# Mutating a nanobody against a putative UDP-binding protein

A tryptophan on one helix was the landmark of this site on the target, a putative bacterial UDP-binding protein. Beside it lay strands bearing small and aliphatic side chains, bordered by more polar loops. The binder was a 120-residue nanobody. All structures were computed, and every verdict on binding came from a prediction about the interface, not from a measurement.

Target sequence: MINATVPLVLGIAYKRDIDDVRESPSVLVMELLRNWGADISYSDPHVQTFPVMREHSFDLSSVPLSPETLAQQDAVLLLTDHTHFDYEMIAEHASLLIDTRGVYRRLGITLPTA

Starting nanobody: DVQLVESGGGLVQAGGSLGLSCAASGTSSDFNIVGWYRQAPGKQREMVATSFSGGFIFYADSAKGRFTISRDNAKNTVYLQMNSLKPEDTAVYYCNYVDLDGGHELDEYWGQGTQVTVSS

A model of the two together, with the target as the first chain:
Amino acid sequence: MINATVPLVLGIAYKRDIDDVRESPSVLVMELLRNWGADISYSDPHVQTFPVMREHSFDLSSVPLSPETLAQQDAVLLLTDHTHFDYEMIAEHASLLIDTRGVYRRLGITLPTA
Amino acid sequence: DVQLVESGGGLVQAGGSLGLSCAASGTSSDFNIVGWYRQAPGKQREMVATSFSGGFIFYADSAKGRFTISRDNAKNTVYLQMNSLKPEDTAVYYCNYVDLDGGHELDEYWGQGTQVTVSS
């Protein structure tokens, strides 16, 4: 039972280290999650407030990352691999981390299996 | 090319159970969303259960407590165990696969569907 799931999305920009969310796959995943009823949030150092858009818009602002905020999420979804993320801290404190970009493989960090 | 083949559908009496399977082939991504949707006659297709690789799972309210999604990664197969079936569960059930490991787009694939009919 995964009722009231609270996922945190890491990175919503179209690609690494930019602030443009137009046509971002991350935003499309956020739409799926919202449509399913998830209580989503995001963190993106380049996009502090989700921009006003006619489609796929959210009334959300970037949450700061800390051991506490990461531990409070049911799942952490790494969708845009910004250089500035503290990848070791994220992996240490996220209860469930989904790395869609292969960053942890490139860093040689083994993630716990679910 | 990705191919998804559902099986396990059929006719069952209310209160009964069915297990659905979706065998995937041609997949190249370790990072994906796999799920079950259904479409009853005259209704829009709706999500029933979804699973991200890595263990994140989401159920529609209509499925919670009765349906269980699971994966067998060695067989590249996803399952939906449906218990306590009701006539309103009658629908064509579709397997859905979304590739998260792609570039700037999500690649989405659908199976042909398997009919589930629950008689009163």
């Amino acid at each position: 039972m995964i009722n009231a799931t609270v996922p945190l999305v890491l990175g919503i920009a179209y690609k690494r280290d930019i602030d443009d969310v137009r046509e971002s796959p991350s935003v499309l995943v956020m739409e799926l999650l919202r449509n399913w009823g998830a209580d989503i949030s995001y963190s993106d150092p380049h996009v502090q407030t989700f921009p006003v858009m006619r489609e796929h818009s959210f009334d959300l602002s970037s949450v700061p990352l800390s051991p506490e905020t990461l531990a409070q999420q049911d799942a952490v979804l790494l969708l845009t691999d910004h250089t500035h993320f503290d990848y070791e801290m994220i992996a240490e404190h996220a209860s469930l981390l989904i790395d869609t970009r292969g960053v942890y493989r490139r860093l040689g960090i083994t993630l716990p299996t679910a | 090319d990705v191919q998804l083949v559902e099986s396990g559908g059929g006719l069952v009496q209310a209160g009964g159970s069915l297990g659905l399977s979706c065998a995937a082939s041609g997949t190249s991504s370790d990072f994906n969303i796999v799920g079950w949707y259904r479409q009853a006659p005259g209704k829009q297709r709706e999500m029933v259960a979804t699973s991200f690789s890595g263990g994140f799972i989401f159920y529609a309210d209509s499925a919670k407590g009765r349906f269980t999604i699971s994966r067998d990664n060695a067989k590249n197969t996803v399952y939906l165990q449906m218990n306590s079936l009701k006539p309103e569960d009658t629908a064509v059930y579709y397997c859905n696969y979304v590739d998260l490991d792609g570039g700037h787009e999500l690649d989405e694939y659908w199976g042909q569907g398997t009919q589930v009919t629950v008689s009163s």

Residues are numbered sequentially along each chain, not by an antibody scheme. In the starting model, the nanobody's M47, T50, F52 and F58 gathered around the target's W36, while the binder's CDR1 and CDR3 reached the loop holding target T100 and R101. At each step, a script mutated the current lead, the best design so far, and the variant was compared with it. Mutations always refer to the nanobody.

## Step 1: F52→L

F52→L was predicted to destabilize the complex. In CDR2, the phenylalanine had rested against the target's helical V29, L33 and W36, whereas leucine met only target L77, on a strand. Binder F58 also lost target T5. In this background, the smaller side chain probably left the helix less well covered.

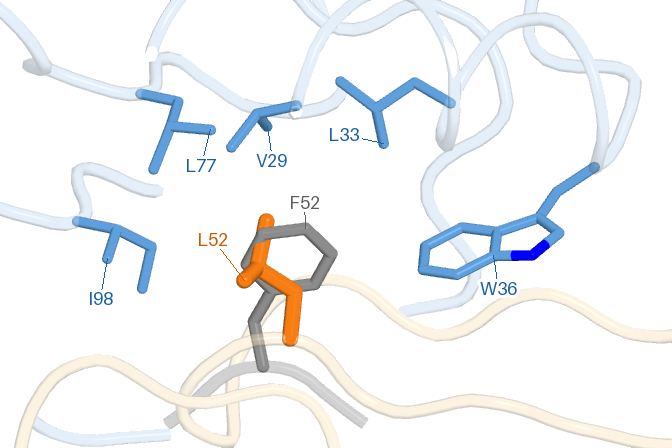
F52→L near target V29, L33, W36 and L77, with the old side chain gray, the new one orange and target residues blue. These views use one predicted model apiece and draw its polar contacts as dashes; the text counts only contacts that most of the models share.

## Step 2: S53→Y + F56→N + F58→M

The calculation strongly disfavored S53→Y + F56→N + F58→M, and no reliable binding mode emerged. In the lead, F56 had covered target T5, P7, L33 and A75, and F58 had covered target T5, W36, G37 and A38. Removing both CDR2 rings plausibly stripped away much nonpolar contact, though tyrosine may also have crowded the spot where S53 grazed target I98.

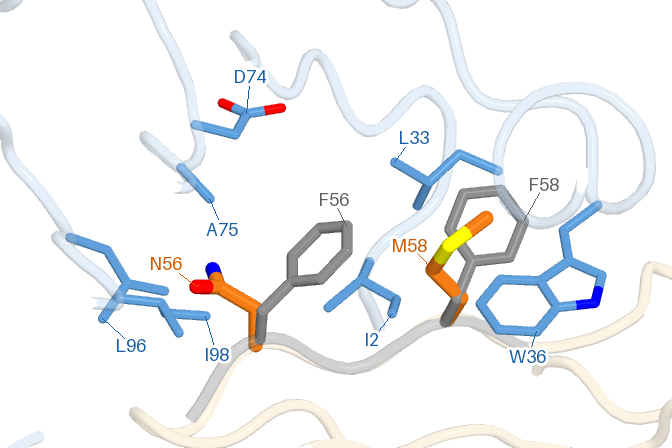
F56→N + F58→M laid onto the lead's pose, near target L33, W36, A75 and I98.

## Step 3: D30→N + G54→I + F58→N

D30→N + G54→I + F58→N gave a large predicted loss, with the nanobody's placement left uncertain. D30 in CDR1 had made no steady contact, and G54 had only brushed target L96 and A114. Swapping the F58 ring beside target W36 for a polar amide was a likely cause, although isoleucine could also have strained a backbone suited to glycine.

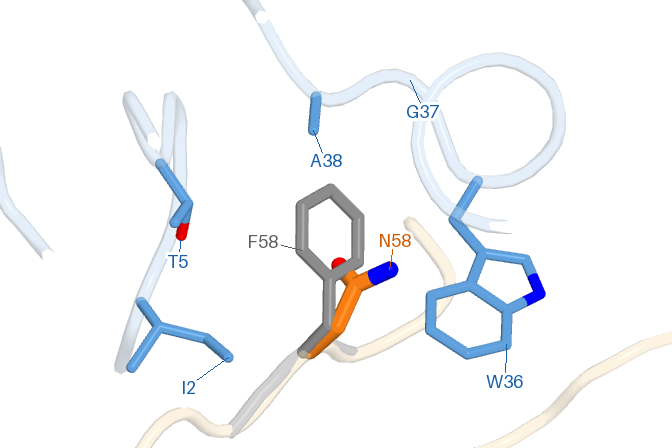
F58→N superimposed on the lead's pose, beside target T5, W36, G37 and A38.

## Step 4: F56→R + Y59→V + G103→N

F56→R + Y59→V + G103→N was computed to be highly unfavorable and yielded no trustworthy pose. Y59 in CDR2 had lightly touched target I2, and G103 in CDR3 had skimmed target P25 and R101. F56 had more to lose, and its largely nonpolar pocket would be expected to accommodate a charge poorly.

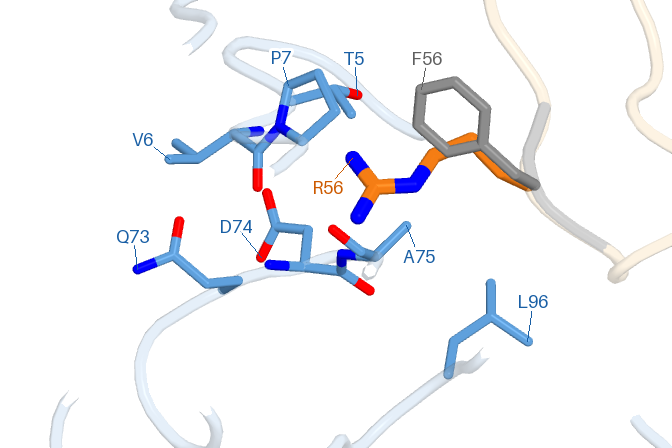
F56→R placed on the lead's pose, near target T5, P7, D74 and A75.

## Step 5: L100→V + D101→N + G103→D

The CDR3 mutations L100→V + D101→N + G103→D left predicted stability about unchanged, so the lead was kept. Valine gave up leucine's packing on target T100 and only grazed target P25 and V29. N101 brushed target T100 as aspartate had, and D103 found no steady partner. Binder F52 lost target L33 and binder L106 lost target P25, with no evident net cost.

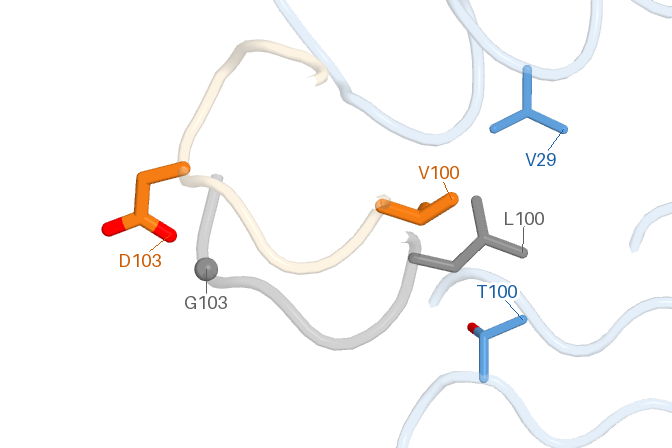
L100→V + G103→D with target V29 and T100.

## Step 6: F31→Y + F52→L + G55→R

F31→Y + F52→L + G55→R was disfavored by the calculation. In CDR1, tyrosine kept phenylalanine's contacts with target D99 and T100, and R55 packed against target L96, which glycine had hardly reached. L52 again left the helix, this time for target L77 and I98. That shift may explain the result, since F52→L alone had also given a predicted loss.

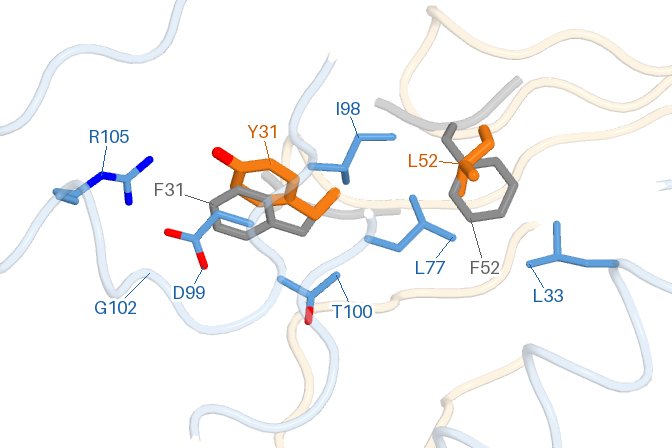
F31→Y + F52→L among target L33, L77, I98, D99 and T100.

## Step 7: F56→D

F56→D on its own was predicted to destabilize the complex severely, and the model no longer settled on a pose. This step isolated the position. A short carboxylate could hardly replace the ring's packing on target T5, P7, L33 and A75, and burying it there would presumably cost hydration with little in return.

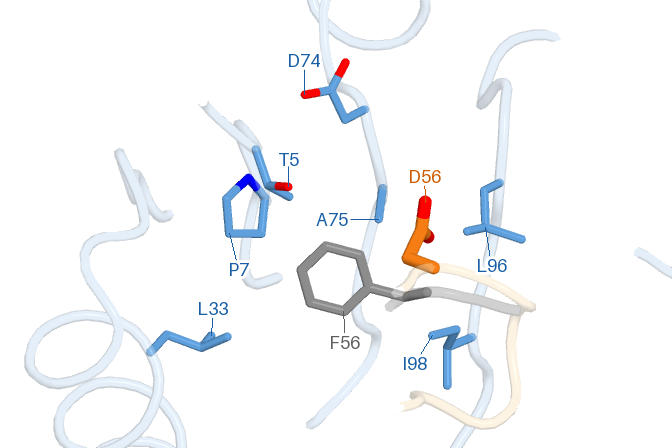
F56→D laid onto the lead's pose, facing target T5, P7, L33 and A75.

## Step 8: F52→L + G55→A + V98→L

F52→L + G55→A + V98→L brought a predicted gain and became the current lead. Here L52 reached target L77 while retaining the helix contact with target L33. A55 placed a methyl group on target L96, and L98 in CDR3 just touched target L32, where valine had had no steady contact. Binder L106 lost target P25.

Since F52→L alone had been disfavored, its partners apparently outweighed its cost or changed how it sat. Their separate contributions remained unknown.

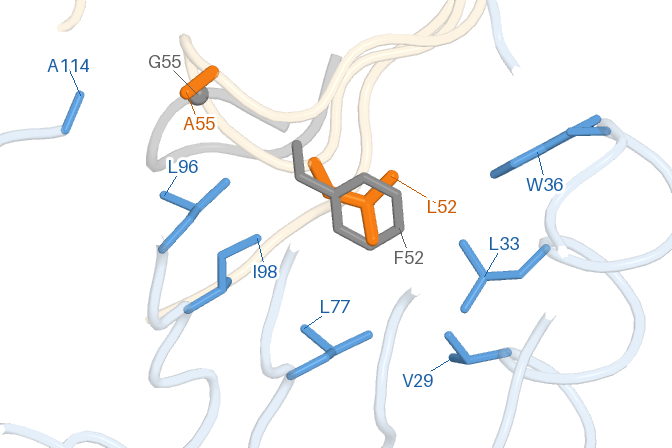
F52→L + G55→A with target L33, W36, L77 and L96.

## Step 9: F31→L + A55→Q + F56→W

F31→L + A55→Q + F56→W was computed to be unfavorable. Q55 stayed on target L96 and formed hydrogen bonds to the backbone of target I2 and T113. W56 filled much of the old pocket and bonded to the backbone of target A4, while binder L100 gained target T100 and R101.

However, L31 lost the ring's packing on target I98 and T100, and binder I33 slipped off target W36. The new hydrogen bonds, which must compete with water, apparently did not repay those losses.

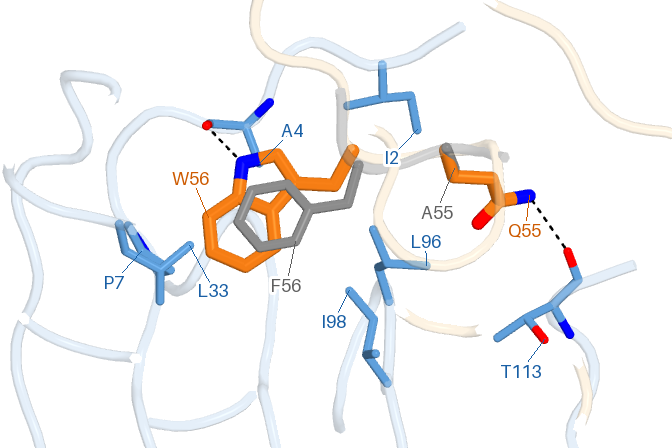
F56→W + A55→Q near target I2, A4, P7, L96 and T113.

## Step 10: A55→R

A55→R was predicted to stabilize the complex and was carried forward. Alanine had packed only on target L96, while arginine also reached A114 at the end of the target chain. No salt bridge appeared, so the benefit may have come from its length: arginine can lay its hydrocarbon stem on a surface and keep its charge in water.

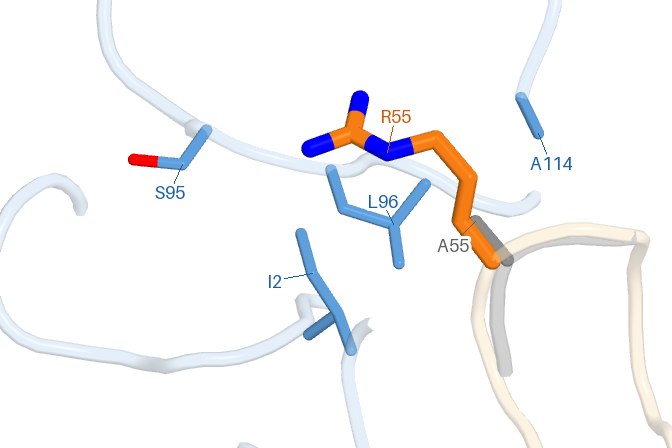
A55→R beside target S95, L96 and A114.

## Step 11: R55→V + F56→V + L100→V

A large predicted loss followed R55→V + F56→V + L100→V. F56 had spanned target A4, P7, L33, A75 and I98, and valine kept only the last. V55 traded target A114 for I98, V100 exchanged packing on target P25 for glancing contacts, and binder S53 lost target I98. The underfilled pocket suggested that position 56 needed size as well as hydrophobicity.

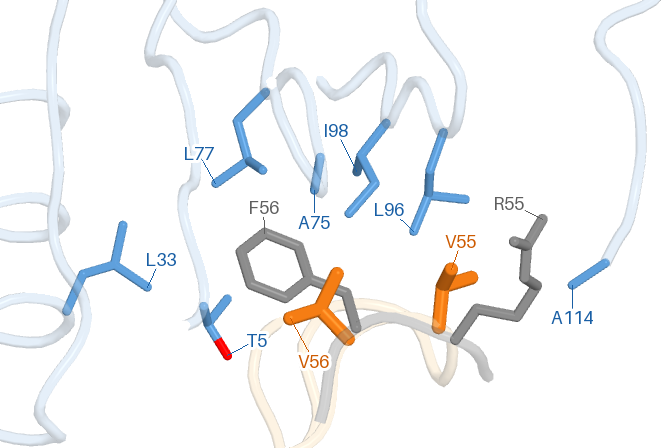
F56→V + R55→V with target L33, A75, L96, I98 and A114.

## Step 12: I33→W

I33→W, in CDR1, was strongly disfavored by the calculation. Tryptophan retained isoleucine's contacts with target V29 and W36 and added target L33. Meanwhile, binder L52 moved from target L33 to I98, binder S53 lost target I98, and binder G103 gained a backbone hydrogen bond to target R101. The bulky indole may have displaced its neighbors, although the contacts alone did not explain so large an effect.

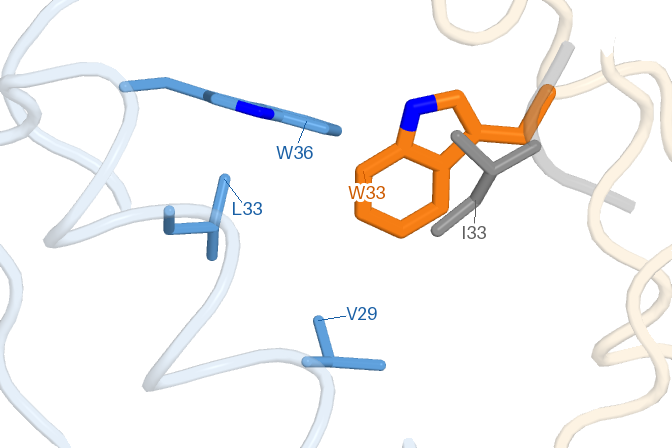
I33→W against target V29, L33 and W36.

## Step 13: S53→W + R55→W + L100→T

S53→W + R55→W + L100→T was computed to be very unfavorable, leaving no dependable model of the complex. S53 had fitted against target I98 and A114, and R55 against target L96 and A114, so two indoles may have overfilled this corner. Threonine also shortened the side chain that had reached target P25.

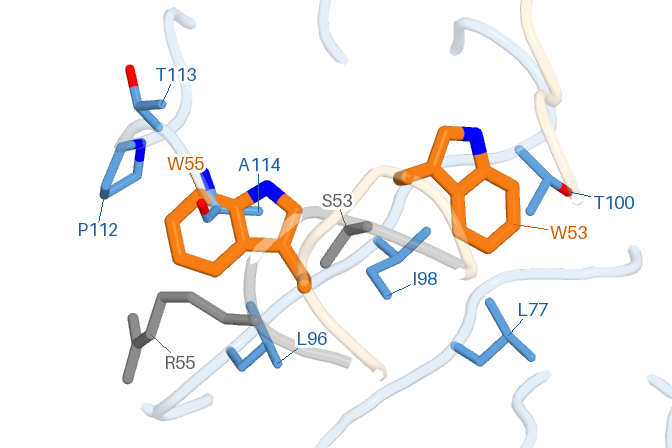
R55→W + S53→W superimposed on the lead's pose, near target L96, I98 and A114.

## Step 14: I33→V + G103→S + L106→S

I33→V + G103→S + L106→S was predicted to destabilize the complex greatly, and its pose was unresolved. I33 had contacted target V29 and W36, and L106 in CDR3 had rested on target L28, so both mutations removed carbon facing the helix. Serine may also have restricted the loop at G103, which had skimmed target Y14, P25 and R101.

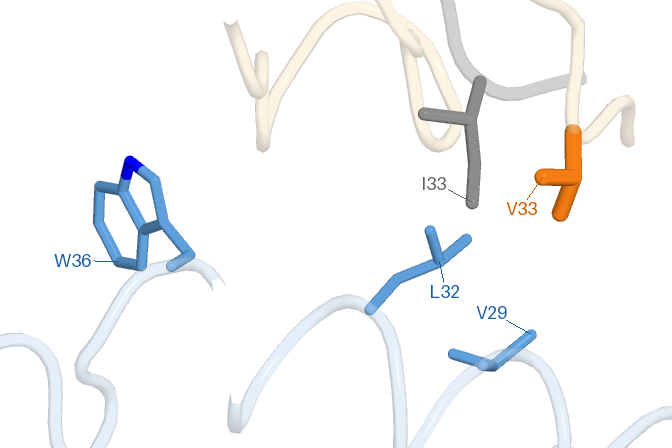
I33→V by target V29, L32 and W36.

## Step 15: F58→L + L100→M + L106→F

For F58→L + L100→M + L106→F, the result was a predicted loss. L58 kept target W36 and picked up T5, but gave up L33 and A38. M100 stayed on target P25, F106 added P25 to its contact with target L28, and binder G103 made a backbone hydrogen bond to target R101. Binder I33 lost target V29, and binder L52 lost target L77. Looser packing around the tryptophan may have outweighed the additions in CDR3.

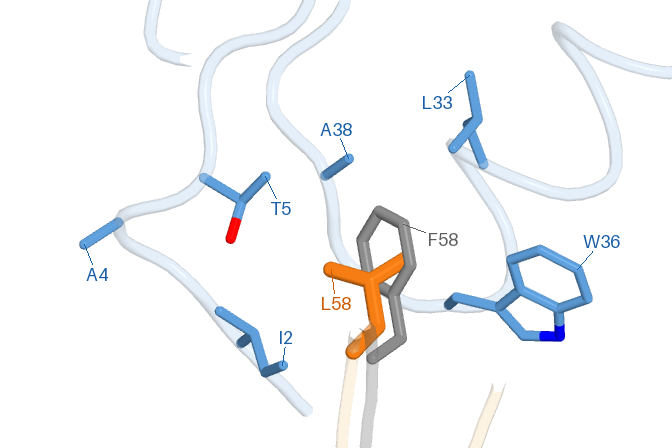
F58→L near target T5, L33, W36 and A38.

## Step 16: F31→M + R55→L + L100→V

The calculation heavily disfavored F31→M + R55→L + L100→V. L55 kept arginine's partners, target L96 and A114, while V100 left target P25 for T100 and a backbone hydrogen bond to R101. Binder F56 traded target L33 for D74, and binder L52 gained target I98. M31, like leucine before it, lost the packing on target I98 and T100, hinting that this position needed a ring.

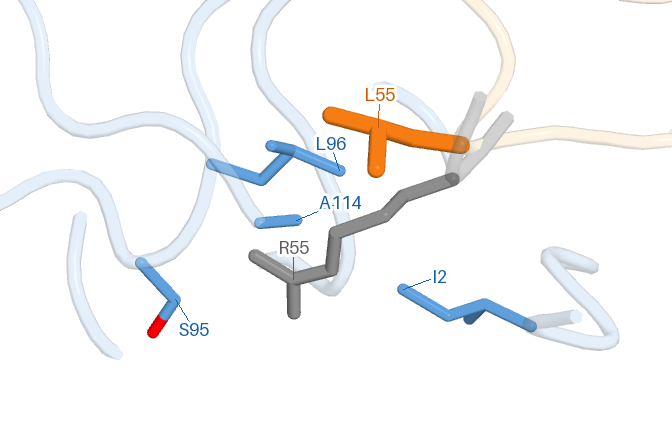
R55→L beside target S95, L96 and A114.

## Step 17: F31→Y + G54→P + L100→F

F31→Y + G54→P + L100→F was favored by the calculation and became the current lead. Y31 preserved the ring's packing on target I98 and T100, and F100 left target P25 to lie on target L79 and T100. P54 only brushed target M1 and A114, but may have stiffened CDR2.

Binder G103 gained a backbone hydrogen bond to target R101 and binder L106 regained target P25, while I33 and F56 lost target V29 and L33, respectively. Two rings flanking target T100 offered a plausible explanation, though no mutation was isolated.

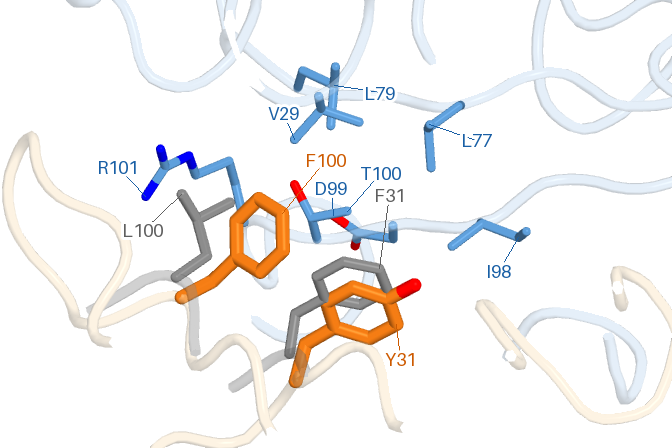
L100→F + F31→Y with target L79, I98, T100 and R101.

## What the target wants from a binder

The best design overall came from step 17 and carried F31→Y + F52→L + G54→P + G55→R + V98→L + L100→F. It had a confidently modelled interface and a large predicted gain over the starting nanobody.

Final nanobody: DVQLVESGGGLVQAGGSLGLSCAASGTSSDYNIVGWYRQAPGKQREMVATSLSPRFIFYADSAKGRFTISRDNAKNTVYLQMNSLKPEDTAVYYCNYLDFDGGHELDEYWGQGTQVTVSS

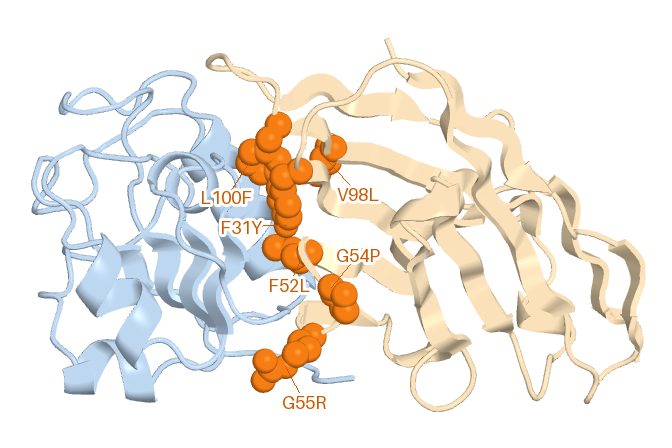
The whole final complex, with the target pale blue, the nanobody pale orange and side chains that differ from the start as orange spheres.

The predictions favored a nonpolar core built on CDR2. Binder F56 filled the pocket at target A4, P7, A75 and I98, while F58 joined framework residues M47 and T50 on target W36. Every variant that replaced either phenylalanine was disfavored, though only F56→D was tested alone. Leucine at binder position 52, on target L77, was favored only in combination.

Around that core, the calculation preferred a long arginine at binder position 55, along target L96 and A114. Aromatic residues at binder positions 31 and 100, beside target T100, belonged to the best combination, with less certain individual credit. Polar contacts completed the final model, including a salt bridge from binder D30 to target R105 and a backbone hydrogen bond from binder G103 to target R101.

The predictions argued most directly against aspartate at binder position 56 and tryptophan at 33. More tentatively, they advised against small or polar side chains at 56 and 58, bulk at 53, and giving up the ring at 31.